The target is the bacterial copper chaperone CopZ: MTTKTFQMETLTCPSCVAKIEGMLKRTKGVEESEVLFNASKVKVTFDESVISAETIQENIEKLGFEVLGVK

The starting antibody Fv, numbered sequentially along each chain: VH: QVELVQSGAEVKKPGESLKISCKGSGYTFTNYWIGWVRQAPGKGLEWMGIIYIRNLDTRYSPSFQGQVTISADKSISTAYLQWSSLKASDTAMYYCARLLVTERGFYLDYWGQGTLVTVSS VL: DIALTQPASVSGSPGQSITISCTGTSSDVRLLDYVSWYQQHPGKAPKLMIYEVSKRPSGVSNRFSGSKSGNTASLTISGLQAEDEADYYCSSENRGESTAVFGGGTKLTVL

The predicted pose of the binder on its target:
Amino acid sequence: MTTKTFQMETLTCPSCVAKIEGMLKRTKGVEESEVLFNASKVKVTFDESVISAETIQENIEKLGFEVLGVK
Amino acid sequence: QVELVQSGAEVKKPGESLKISCKGSGYTFTNYWIGWVRQAPGKGLEWMGIIYIRNLDTRYSPSFQGQVTISADKSISTAYLQWSSLKASDTAMYYCARLLVTERGFYLDYWGQGTLVTVSS
Amino acid sequence: DIALTQPASVSGSPGQSITISCTGTSSDVRLLDYVSWYQQHPGKAPKLMIYEVSKRPSGVSNRFSGSKSGNTASLTISGLQAEDEADYYCSSENRGESTAVFGGGTKLTVL
């Protein structure tokens, strides 16, 4: 299990938070996630043998949210 | 049964501070957002702002940014609305409400009874 | 910025159907895809009547229905009763400002 933090452009709405949380909850290999609304960050704990940080970023971007960086 | 119970009515003078409360029960408090809504006497409903109880993140309506502070104490299932310096124009009914947030939007499914705040010299 | 415009008042007689409109000031019709409606009797907290345009919470009479066409959402009350006399507000998420917005409210009078 690893934890990565995805820096987003400003999150502007509660439904945006719900979209990201819902997608990550449905994503195989993701153990936990937290959307930090004020900081516009998404913190994800996942099994790197199942899914990569790059794939998680791509899934976030498919929802229409730009990822500015990953730590 | 879901319930939001607000603190009692307040009578204050301009320049005084105030913190009003909204206690949730009958549900997992940390799973929901709480919103605050203002209604001036004889006027409509106005969004003030919201707090995500899970991590205490807040957003304010532009008209209220810097005018109030929204906070919560998860350990006692209570949200707060706070002024550092009240104005006469702050006289209004203040409601808290639980937000049910979906991927499609959100709505206020349970409301507190309201707290009347009167600010007069 | 987005605003929701409602008529100031509507009236109807017992047994009639009435409709309250809620029109967005933006040309983005998707804003109203998730409208909610609230009923407020004098001196009481608002009550959720309709969410996600047309869904009713448990305990809300099927006399209340919601719909949307273009940038206008509508609340329809059929079989009007004296108890329906109240203020009605539409609301939608204002995604551009991380908040929500209410319409100005509509006073329904039952004649």
């Amino acid at each position: 299990m690893t934890t990565k933090t995805f820096q987003m452009e400003t999150l502007t709405c509660p439904s945006c938070v719900a979209k990201i949380e819902g997608m990550l909850k449905r994503t195989k290999g993701v153990e936990e996630s937290e959307v930090l609304f004020n900081a516009s960050k998404v913190k994800v704990t996942f099994d790197e043998s199942v899914i990569s940080a790059e794939t998680i970023q791509e899934n976030i971007e498919k929802l229409g949210f730009e990822v500015l960086g990953v730590k | 049964q879901v319930e939001l119970v607000q603190s009692g009515a307040e009578v204050k003078k301009p320049g005084e501070s105030l913190k009003i409360s909204c206690k949730g029960s009958g549900y997992t408090f940390t799973n929901y957002w709480i919103g605050w809504v203002r209604q001036a006497p004889g006027k409509g409903l106005e969004w003030m702002g919201i707090i995500y109880i899970r991590n205490l993140d807040t957003r304010y309506s532009p008209s209220f940014q810097g005018q109030v502070t929204i906070s919560a104490d998860k350990s006692i299932s209570t949200a707060y609305l706070q002024w550092s310096s009240l104005k006469a124009s702050d006289t209004a009914m203040y409601y808290c409400a639980r937000l049910l947030v979906t991927e499609r939007g959100f709505y206020l499914d349970y409301w507190g009874q309201g707290t009347l705040v009167t600010v007069s010299s | 910025d987005i605003a929701l415009t409602q008529p100031a008042s509507v009236s109807g007689s017992p047994g009639q159907s009435i409709t309250i409109s809620c029109t967005g000031t933006s040309s983005d019709v998707r804003l109203l895809d998730y409208v909610s409606w609230y009923q407020q009797h004098p001196g009481k907290a608002p009550k959720l009547m309709i969410y996600e345009v047309s869904k009713r919470p448990s305990g809300v009479s099927n006399r209340f229905s919601g719909s949307k066409s273009g940038n206008t959402a509508s609340l329809t009350i059929s079989g009007l009763q004296a108890e329906d006399e109240a203020d009605y507000y539409c609301s939608s998420e204002n995604r551009g400002e991380s908040t929500a917005v209410f319409g100005g409210g509509t006073k329904l009078t039952v004649l």

All structures and effects on binding here are computed, not measured, and may be mistaken.

## Variant 1: heavy D57L

Heavy Asp57, in CDR-H2, lies against CopZ Phe37 and Asn38 and hydrogen-bonds to their backbone. Leucine here is strongly disfavored by the calculation, so the starting design remains the baseline. No reliable pose emerges, but leucine probably adds bulk beside a backbone it cannot hydrogen-bond to.

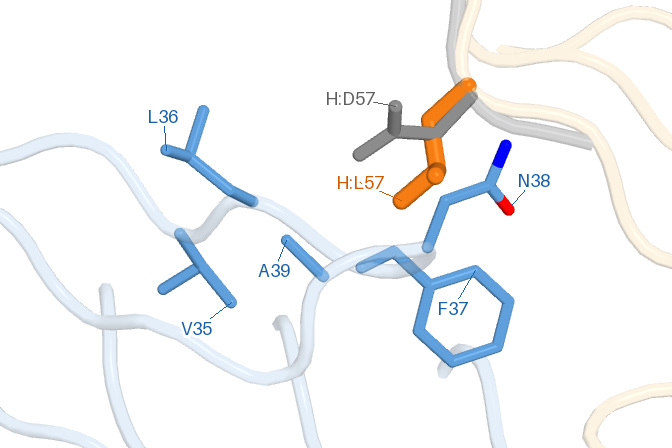
Heavy D57L laid onto the earlier pose, with the old side chain gray, the new one orange and CopZ Val35 through Ala39 blue. In every panel, a dashed line is a polar contact in that particular model; some don't hold up in repeat predictions, and the text doesn't count them.

## Variant 2: light T99F

Light Thr99, in CDR-L3, only grazes CopZ Thr12. The calculation favors phenylalanine, and T99F joins the baseline. The ring also just grazes Thr12. Elsewhere, heavy Tyr52 gains packing on CopZ Val17, while heavy Thr58 and Arg59 lose hydrogen bonds around CopZ Phe37 and Asn38. These contacts do not clearly explain the gain.

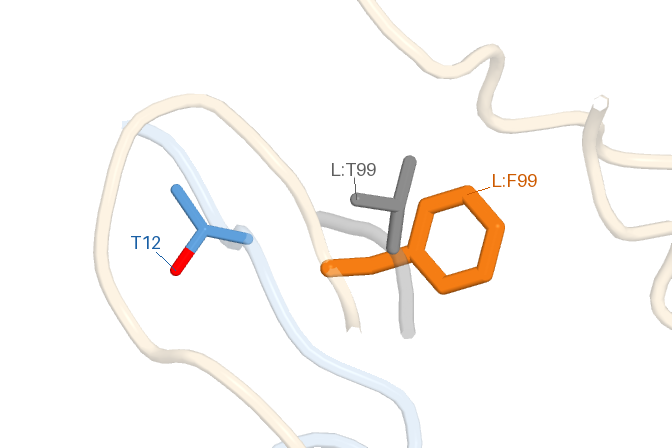
Light T99F beside CopZ Thr12.

## Variant 3: heavy T58I, light F99H

Both mutations are peripheral: heavy Thr58 brushes CopZ Asn38, and light Phe99 brushes CopZ Thr12. The pair is heavily disfavored and is dropped. There is no trustworthy pose to inspect, and neither mutation can be singled out.

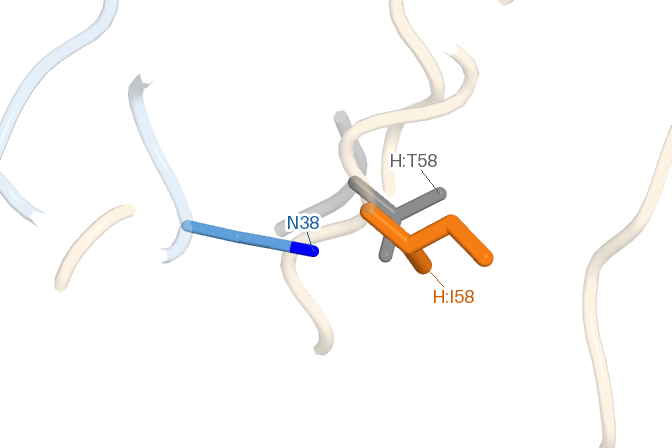
Heavy T58I with CopZ Asn38.

## Variant 4: light E93R

Light Glu93 rests on CopZ Cys13 and hydrogen-bonds to the backbone and side chain of CopZ Ser15. Reversing its charge is disfavored. Arginine hardly reaches either residue, although the backbones of heavy Thr102 and Gly105 now bond to Ser15. The site likely suits a hydrogen-bond acceptor, which arginine's side chain is not.

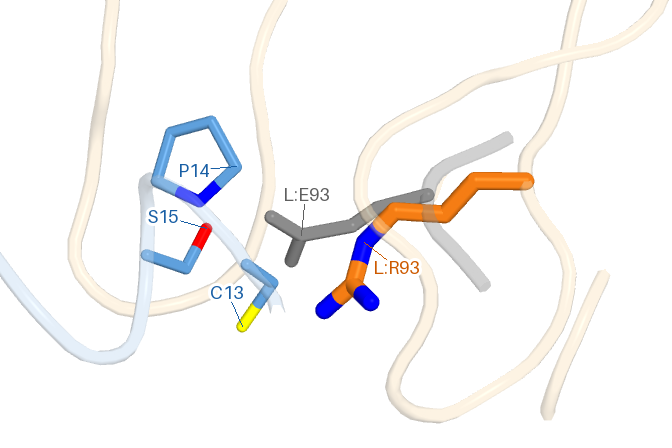
Light E93R near CopZ Cys13, Pro14 and Ser15.

## Variant 5: heavy D57T

In the baseline, heavy Asp57 packs along CopZ Leu36 through Asn38 and bonds to the target backbone. The calculation disfavors threonine. It still touches Phe37 and Asn38, but without the hydrogen bonds, and heavy Trp33 and Tyr52 leave CopZ Val17. New contacts from light Arg95 do not compensate. A branched side chain may fit awkwardly here.

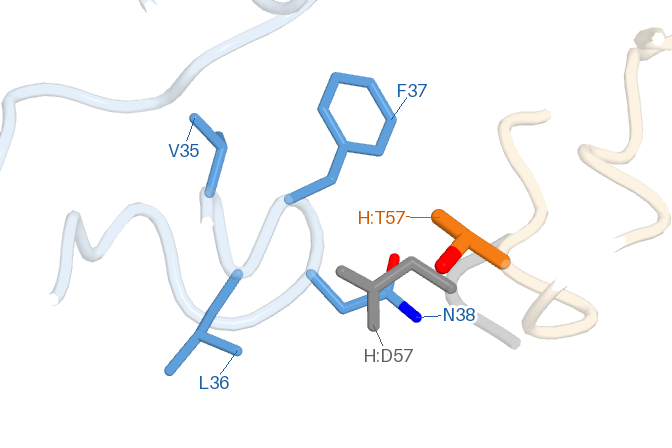
Heavy D57T alongside CopZ Val35 through Asn38.

## Variant 6: heavy E103Q

Heavy Glu103, in CDR-H3, lies on Ala18 and Lys19 of a CopZ helix and forms a salt bridge with its Arg26. Glutamine is neither favored nor disfavored, so glutamate stays. The similarly shaped amide keeps the packing but loses the bridge. Either the charge matters little, or new contacts from heavy Ile50 and light Arg95 offset its loss.

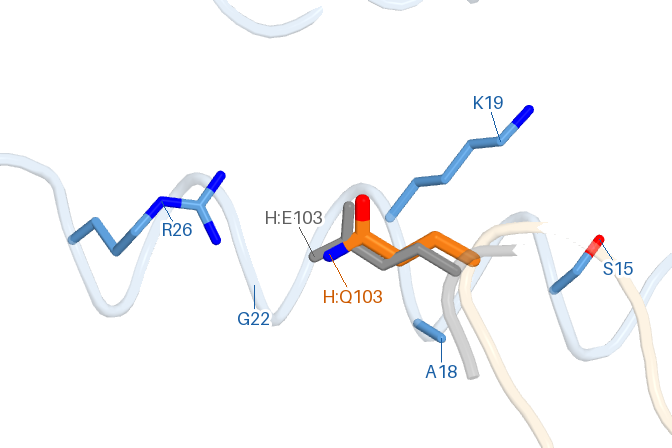
Heavy E103Q with CopZ Ala18, Lys19 and Arg26.

## Variant 7: heavy T102N

Heavy Thr102 makes glancing contact with CopZ Ser15 and Ala18. Asparagine is disfavored by the calculation. Its contact is just as faint, so nothing local explains the result, although heavy Tyr52 does lose its packing on CopZ Val17.

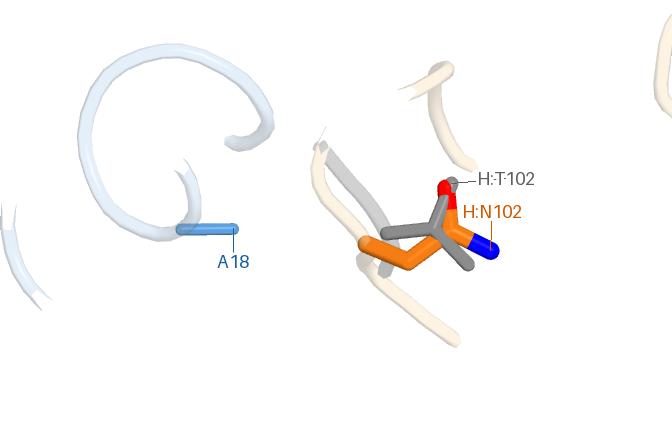
Heavy T102N beside CopZ Ala18.

## Variant 8: heavy I50L, heavy E103L

Heavy Ile50 touches CopZ Pro14, while heavy Glu103 meets CopZ Ala18, Lys19 and Arg26. Changing both to leucine is disfavored. The packing survives, but the salt bridge goes, as does the bond from light Glu93 to the CopZ Ser15 backbone. Since glutamine gives up the bridge at no net cost, that loss alone is probably not the explanation.

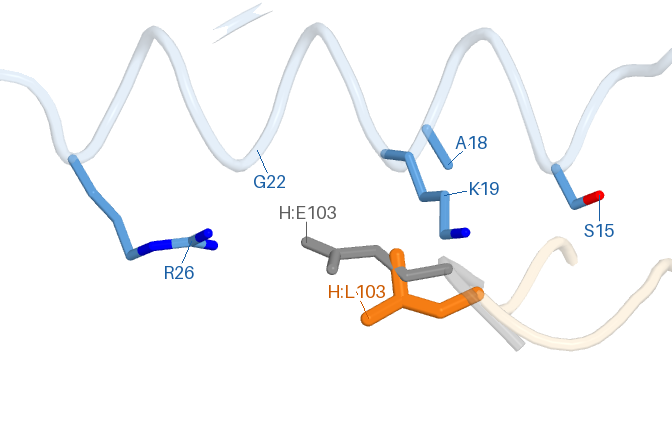
Heavy E103L with CopZ Ala18, Lys19 and Arg26.

## Variant 9: heavy D57H, light R95V

Heavy Asp57 bonds to the backbone of CopZ Phe37 and Asn38. Light Arg95 rests on CopZ Cys13, close to the like charge of CopZ Lys19. The calculation strongly disfavors the pair and finds no dependable pose. Crowding by histidine would fit the earlier results at heavy position 57, but valine may contribute too.

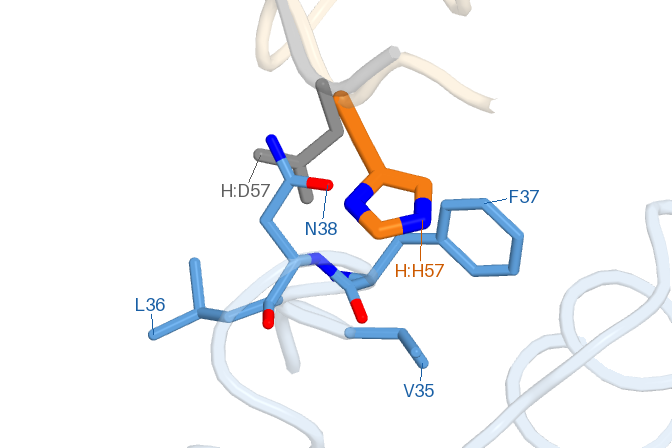
Heavy D57H laid onto the earlier pose, beside CopZ Val35 through Asn38.

## Variant 10: heavy F106E

Heavy Phe106 packs against CopZ Pro14. Glutamate in its place is disfavored. It keeps that contact and adds hydrogen bonds to CopZ Ser15, but heavy Trp33 and Tyr52 lose CopZ Val17, and Tyr52 loses its bond to CopZ Glu21. Burying a charge beside a nonpolar proline ring plausibly costs more than the new bonds return.

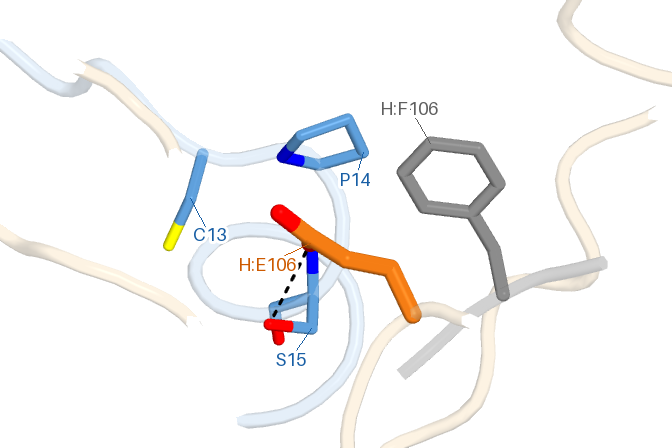
Heavy F106E near CopZ Cys13, Pro14 and Ser15.

## Variant 11: heavy T58V, light E93Y

Heavy Thr58 skims CopZ Asn38, while light Glu93 touches CopZ Cys13 and bonds to Ser15. Together, the mutations are sharply disfavored. No convincing pose results. Losing glutamate's hydrogen bonds is a plausible cause, though it cannot be separated from the change to valine.

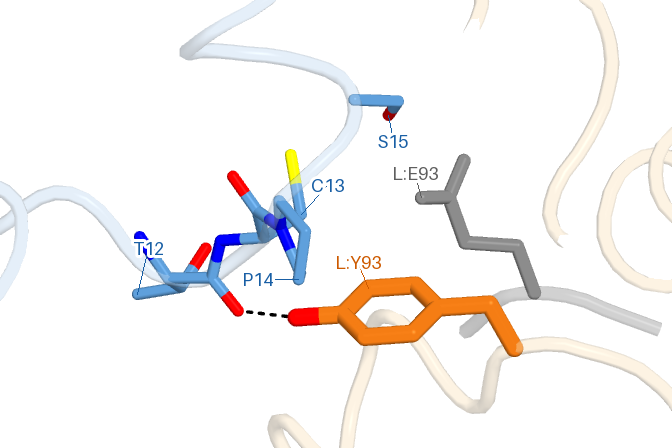
Light E93Y with CopZ Thr12 through Ser15.

## Variant 12: heavy D57G

This mutation removes the side chain of heavy Asp57, which packs along CopZ Leu36 through Asn38 and bonds to the backbone there. It is favored by the calculation and enters the baseline. Glycine scarcely touches Asn38, so added contact is not the reason. It may relieve crowding or let the loop bend more easily, which would also fit the results for leucine, threonine and histidine.

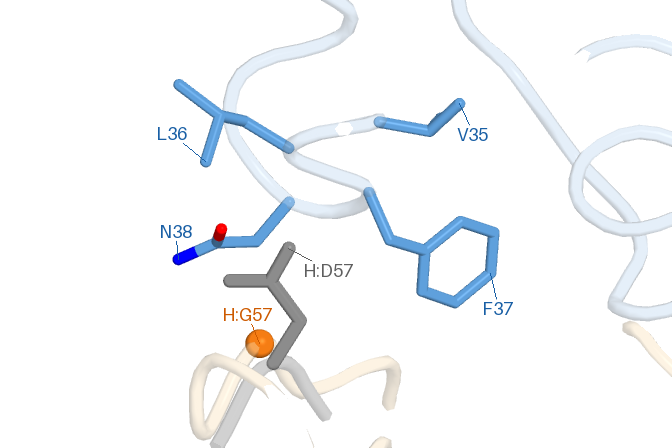
Heavy D57G alongside CopZ Val35 through Asn38.

## Variant 13: heavy N55D, heavy R59K

Heavy Asn55 bonds to the backbone of CopZ Val35 and rests on Leu36. Heavy Arg59 bonds to the backbone of CopZ Leu11 and rests on Phe37. The calculation favors the pair, and both are carried forward.

Heavy Lys59 keeps only the packing. Heavy Asp55 now lies on CopZ Phe37 and Asn38 and bonds to their backbone, as heavy Asp57 once did. A carboxylate suits backbone NH groups and may reach them more comfortably from here, although this variant cannot divide the credit.

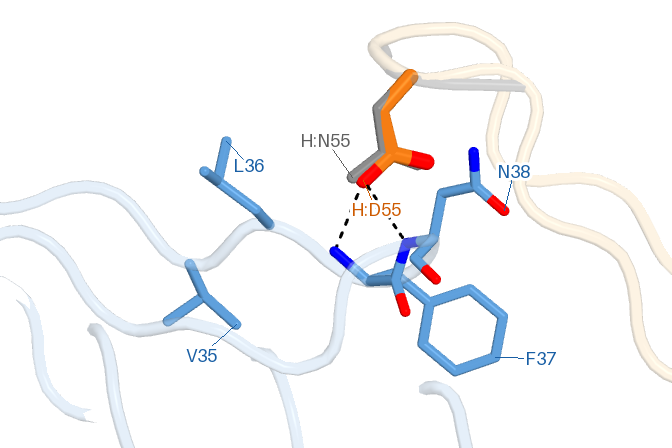
Heavy N55D near CopZ Val35 through Asn38, with the old binder laid onto the new pose.

## Variant 14: heavy G57L

Heavy Gly57 now lightly touches CopZ Phe37 and Asn38. Leucine is again strongly disfavored. It packs on both, but heavy Asp55 loses its bond to the Phe37 backbone, heavy Tyr52 leaves Phe37, and heavy Trp33 leaves CopZ Val17. Bulk here seems to displace more valuable contacts.

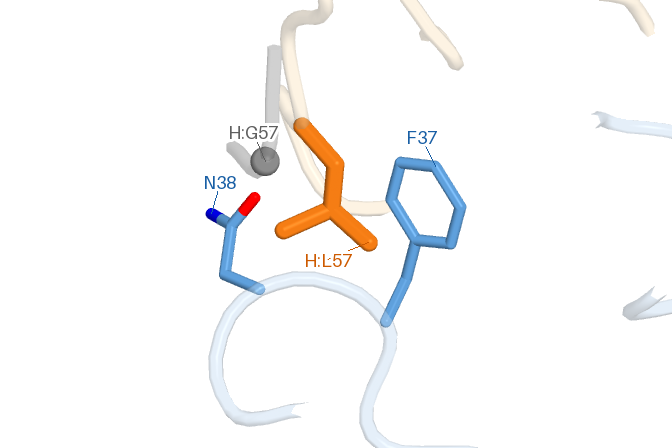
Heavy G57L beside CopZ Phe37 and Asn38.

## Variant 15: heavy T102D, heavy E103G

Heavy Thr102 grazes CopZ Ser15 and Ala18, while heavy Glu103 covers CopZ Ala18 and Lys19 and pairs with Arg26. The combination is disfavored by a wide margin. Both new residues make only faint contact, and light Glu93 loses its packing and its bond to the CopZ Ser15 backbone. Lost support along the helix may be responsible, as may the new aspartate.

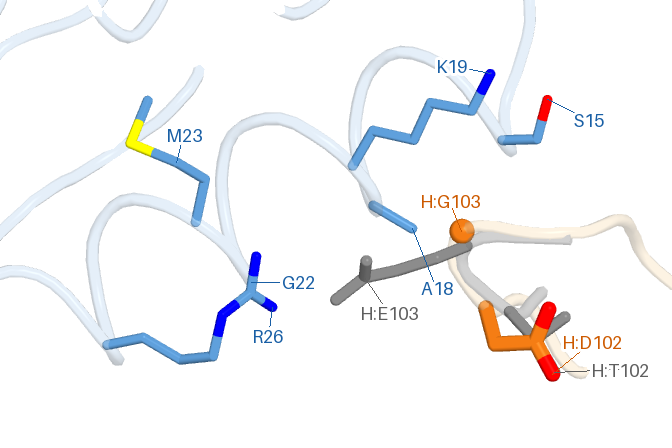
Heavy E103G and T102D with CopZ Ser15, Ala18, Lys19 and Arg26.

## Variant 16: heavy W33M, light G96S

Heavy Trp33, in CDR-H1, spans CopZ Pro14, Val17 and Phe37, whereas light Gly96 just brushes CopZ Thr12. The calculation heavily disfavors this pair. Methionine keeps Pro14 and Phe37 but misses Val17, and serine makes no lasting contact. Tryptophan's broad ring probably covers this nonpolar patch better, though its effect is not isolated.

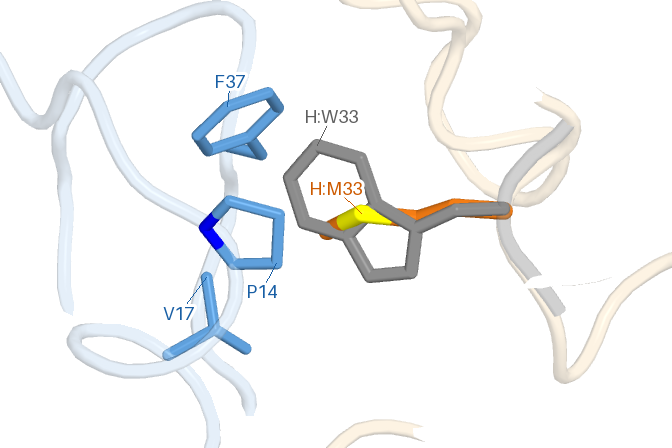
Heavy W33M with CopZ Pro14, Val17 and Phe37.

## Variant 17: heavy D55N

Heavy Asp55, bonded to the backbone of CopZ Phe37 and Asn38, reverts to asparagine while heavy Lys59 stays. The reversion is disfavored. Asparagine returns to CopZ Val35 and Leu36, and heavy Tyr52 shifts from CopZ Phe37 to Glu21. This isolates a predicted benefit of aspartate in this baseline, likely because its charge makes it the stronger acceptor.

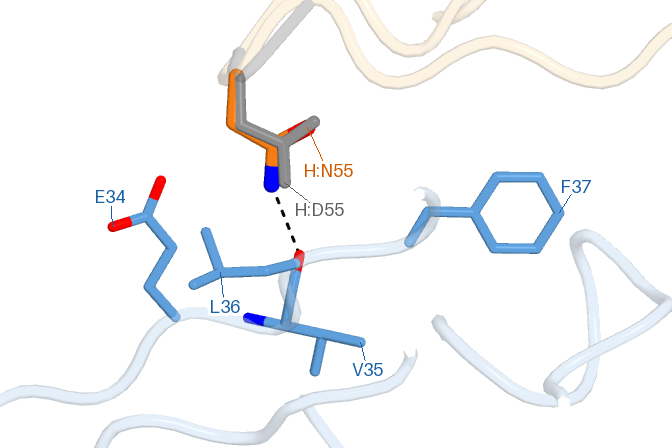
Heavy D55N near CopZ Glu34 through Phe37, with the old binder laid onto the new pose.

## Variant 18: heavy D55Y, heavy K59N

Heavy Asp55 and Lys59 both touch CopZ Phe37, with the aspartate bonding to the backbone there and at Asn38. The calculation disfavors the double mutation. Tyrosine instead meets CopZ Ser33 and Glu34, while asparagine keeps Phe37 and bonds to the CopZ Thr12 backbone. These contacts apparently do not make up for those lost.

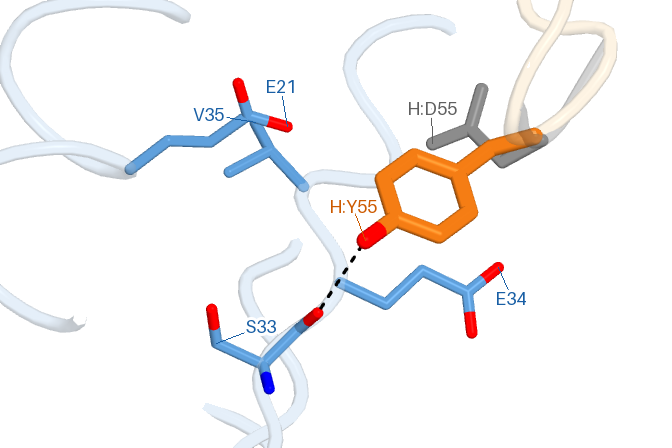
Heavy D55Y near CopZ Glu21 and Ser33 through Val35, with the old binder laid onto the new pose.

## The resulting design

Variant 13 is the best overall, carrying light T99F and heavy N55D, D57G and R59K. It is strongly favored over the start, and its interface is predicted with moderate confidence.

Its sequence: VH: QVELVQSGAEVKKPGESLKISCKGSGYTFTNYWIGWVRQAPGKGLEWMGIIYIRDLGTKYSPSFQGQVTISADKSISTAYLQWSSLKASDTAMYYCARLLVTERGFYLDYWGQGTLVTVSS VL: DIALTQPASVSGSPGQSITISCTGTSSDVRLLDYVSWYQQHPGKAPKLMIYEVSKRPSGVSNRFSGSKSGNTASLTISGLQAEDEADYYCSSENRGESFAVFGGGTKLTVL

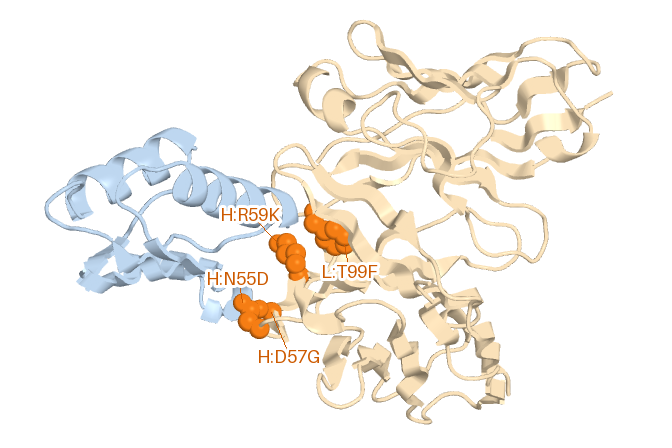
The final complex, with CopZ pale blue, the antibody pale orange and side chains that differ from the start as orange spheres.

## What CopZ wants from a binder

The predictions favor nonpolar cover over CopZ Pro14, Val17 and Phe37, supplied by aromatic heavy Trp33, Tyr52 and Phe106, with heavy Ile50, Val101 and the stem of Lys59 alongside. They also favor carboxylates at the flanks: heavy Asp55 for the backbone of CopZ Phe37 and Asn38, and light Glu93 for CopZ Ser15. Heavy position 57 does best as glycine, and heavy position 103 accepts glutamate or glutamine along the helix. Phenylalanine is preferred at light position 99, for unclear reasons.

The calculations argue against bulk or branching at heavy 57, a negative charge at heavy 106 and a positive one at light 93. Every variant that alters heavy Thr58 or Thr102 is also disfavored, though most carry another mutation. Above all, avoid adding a contact at the expense of its neighbors.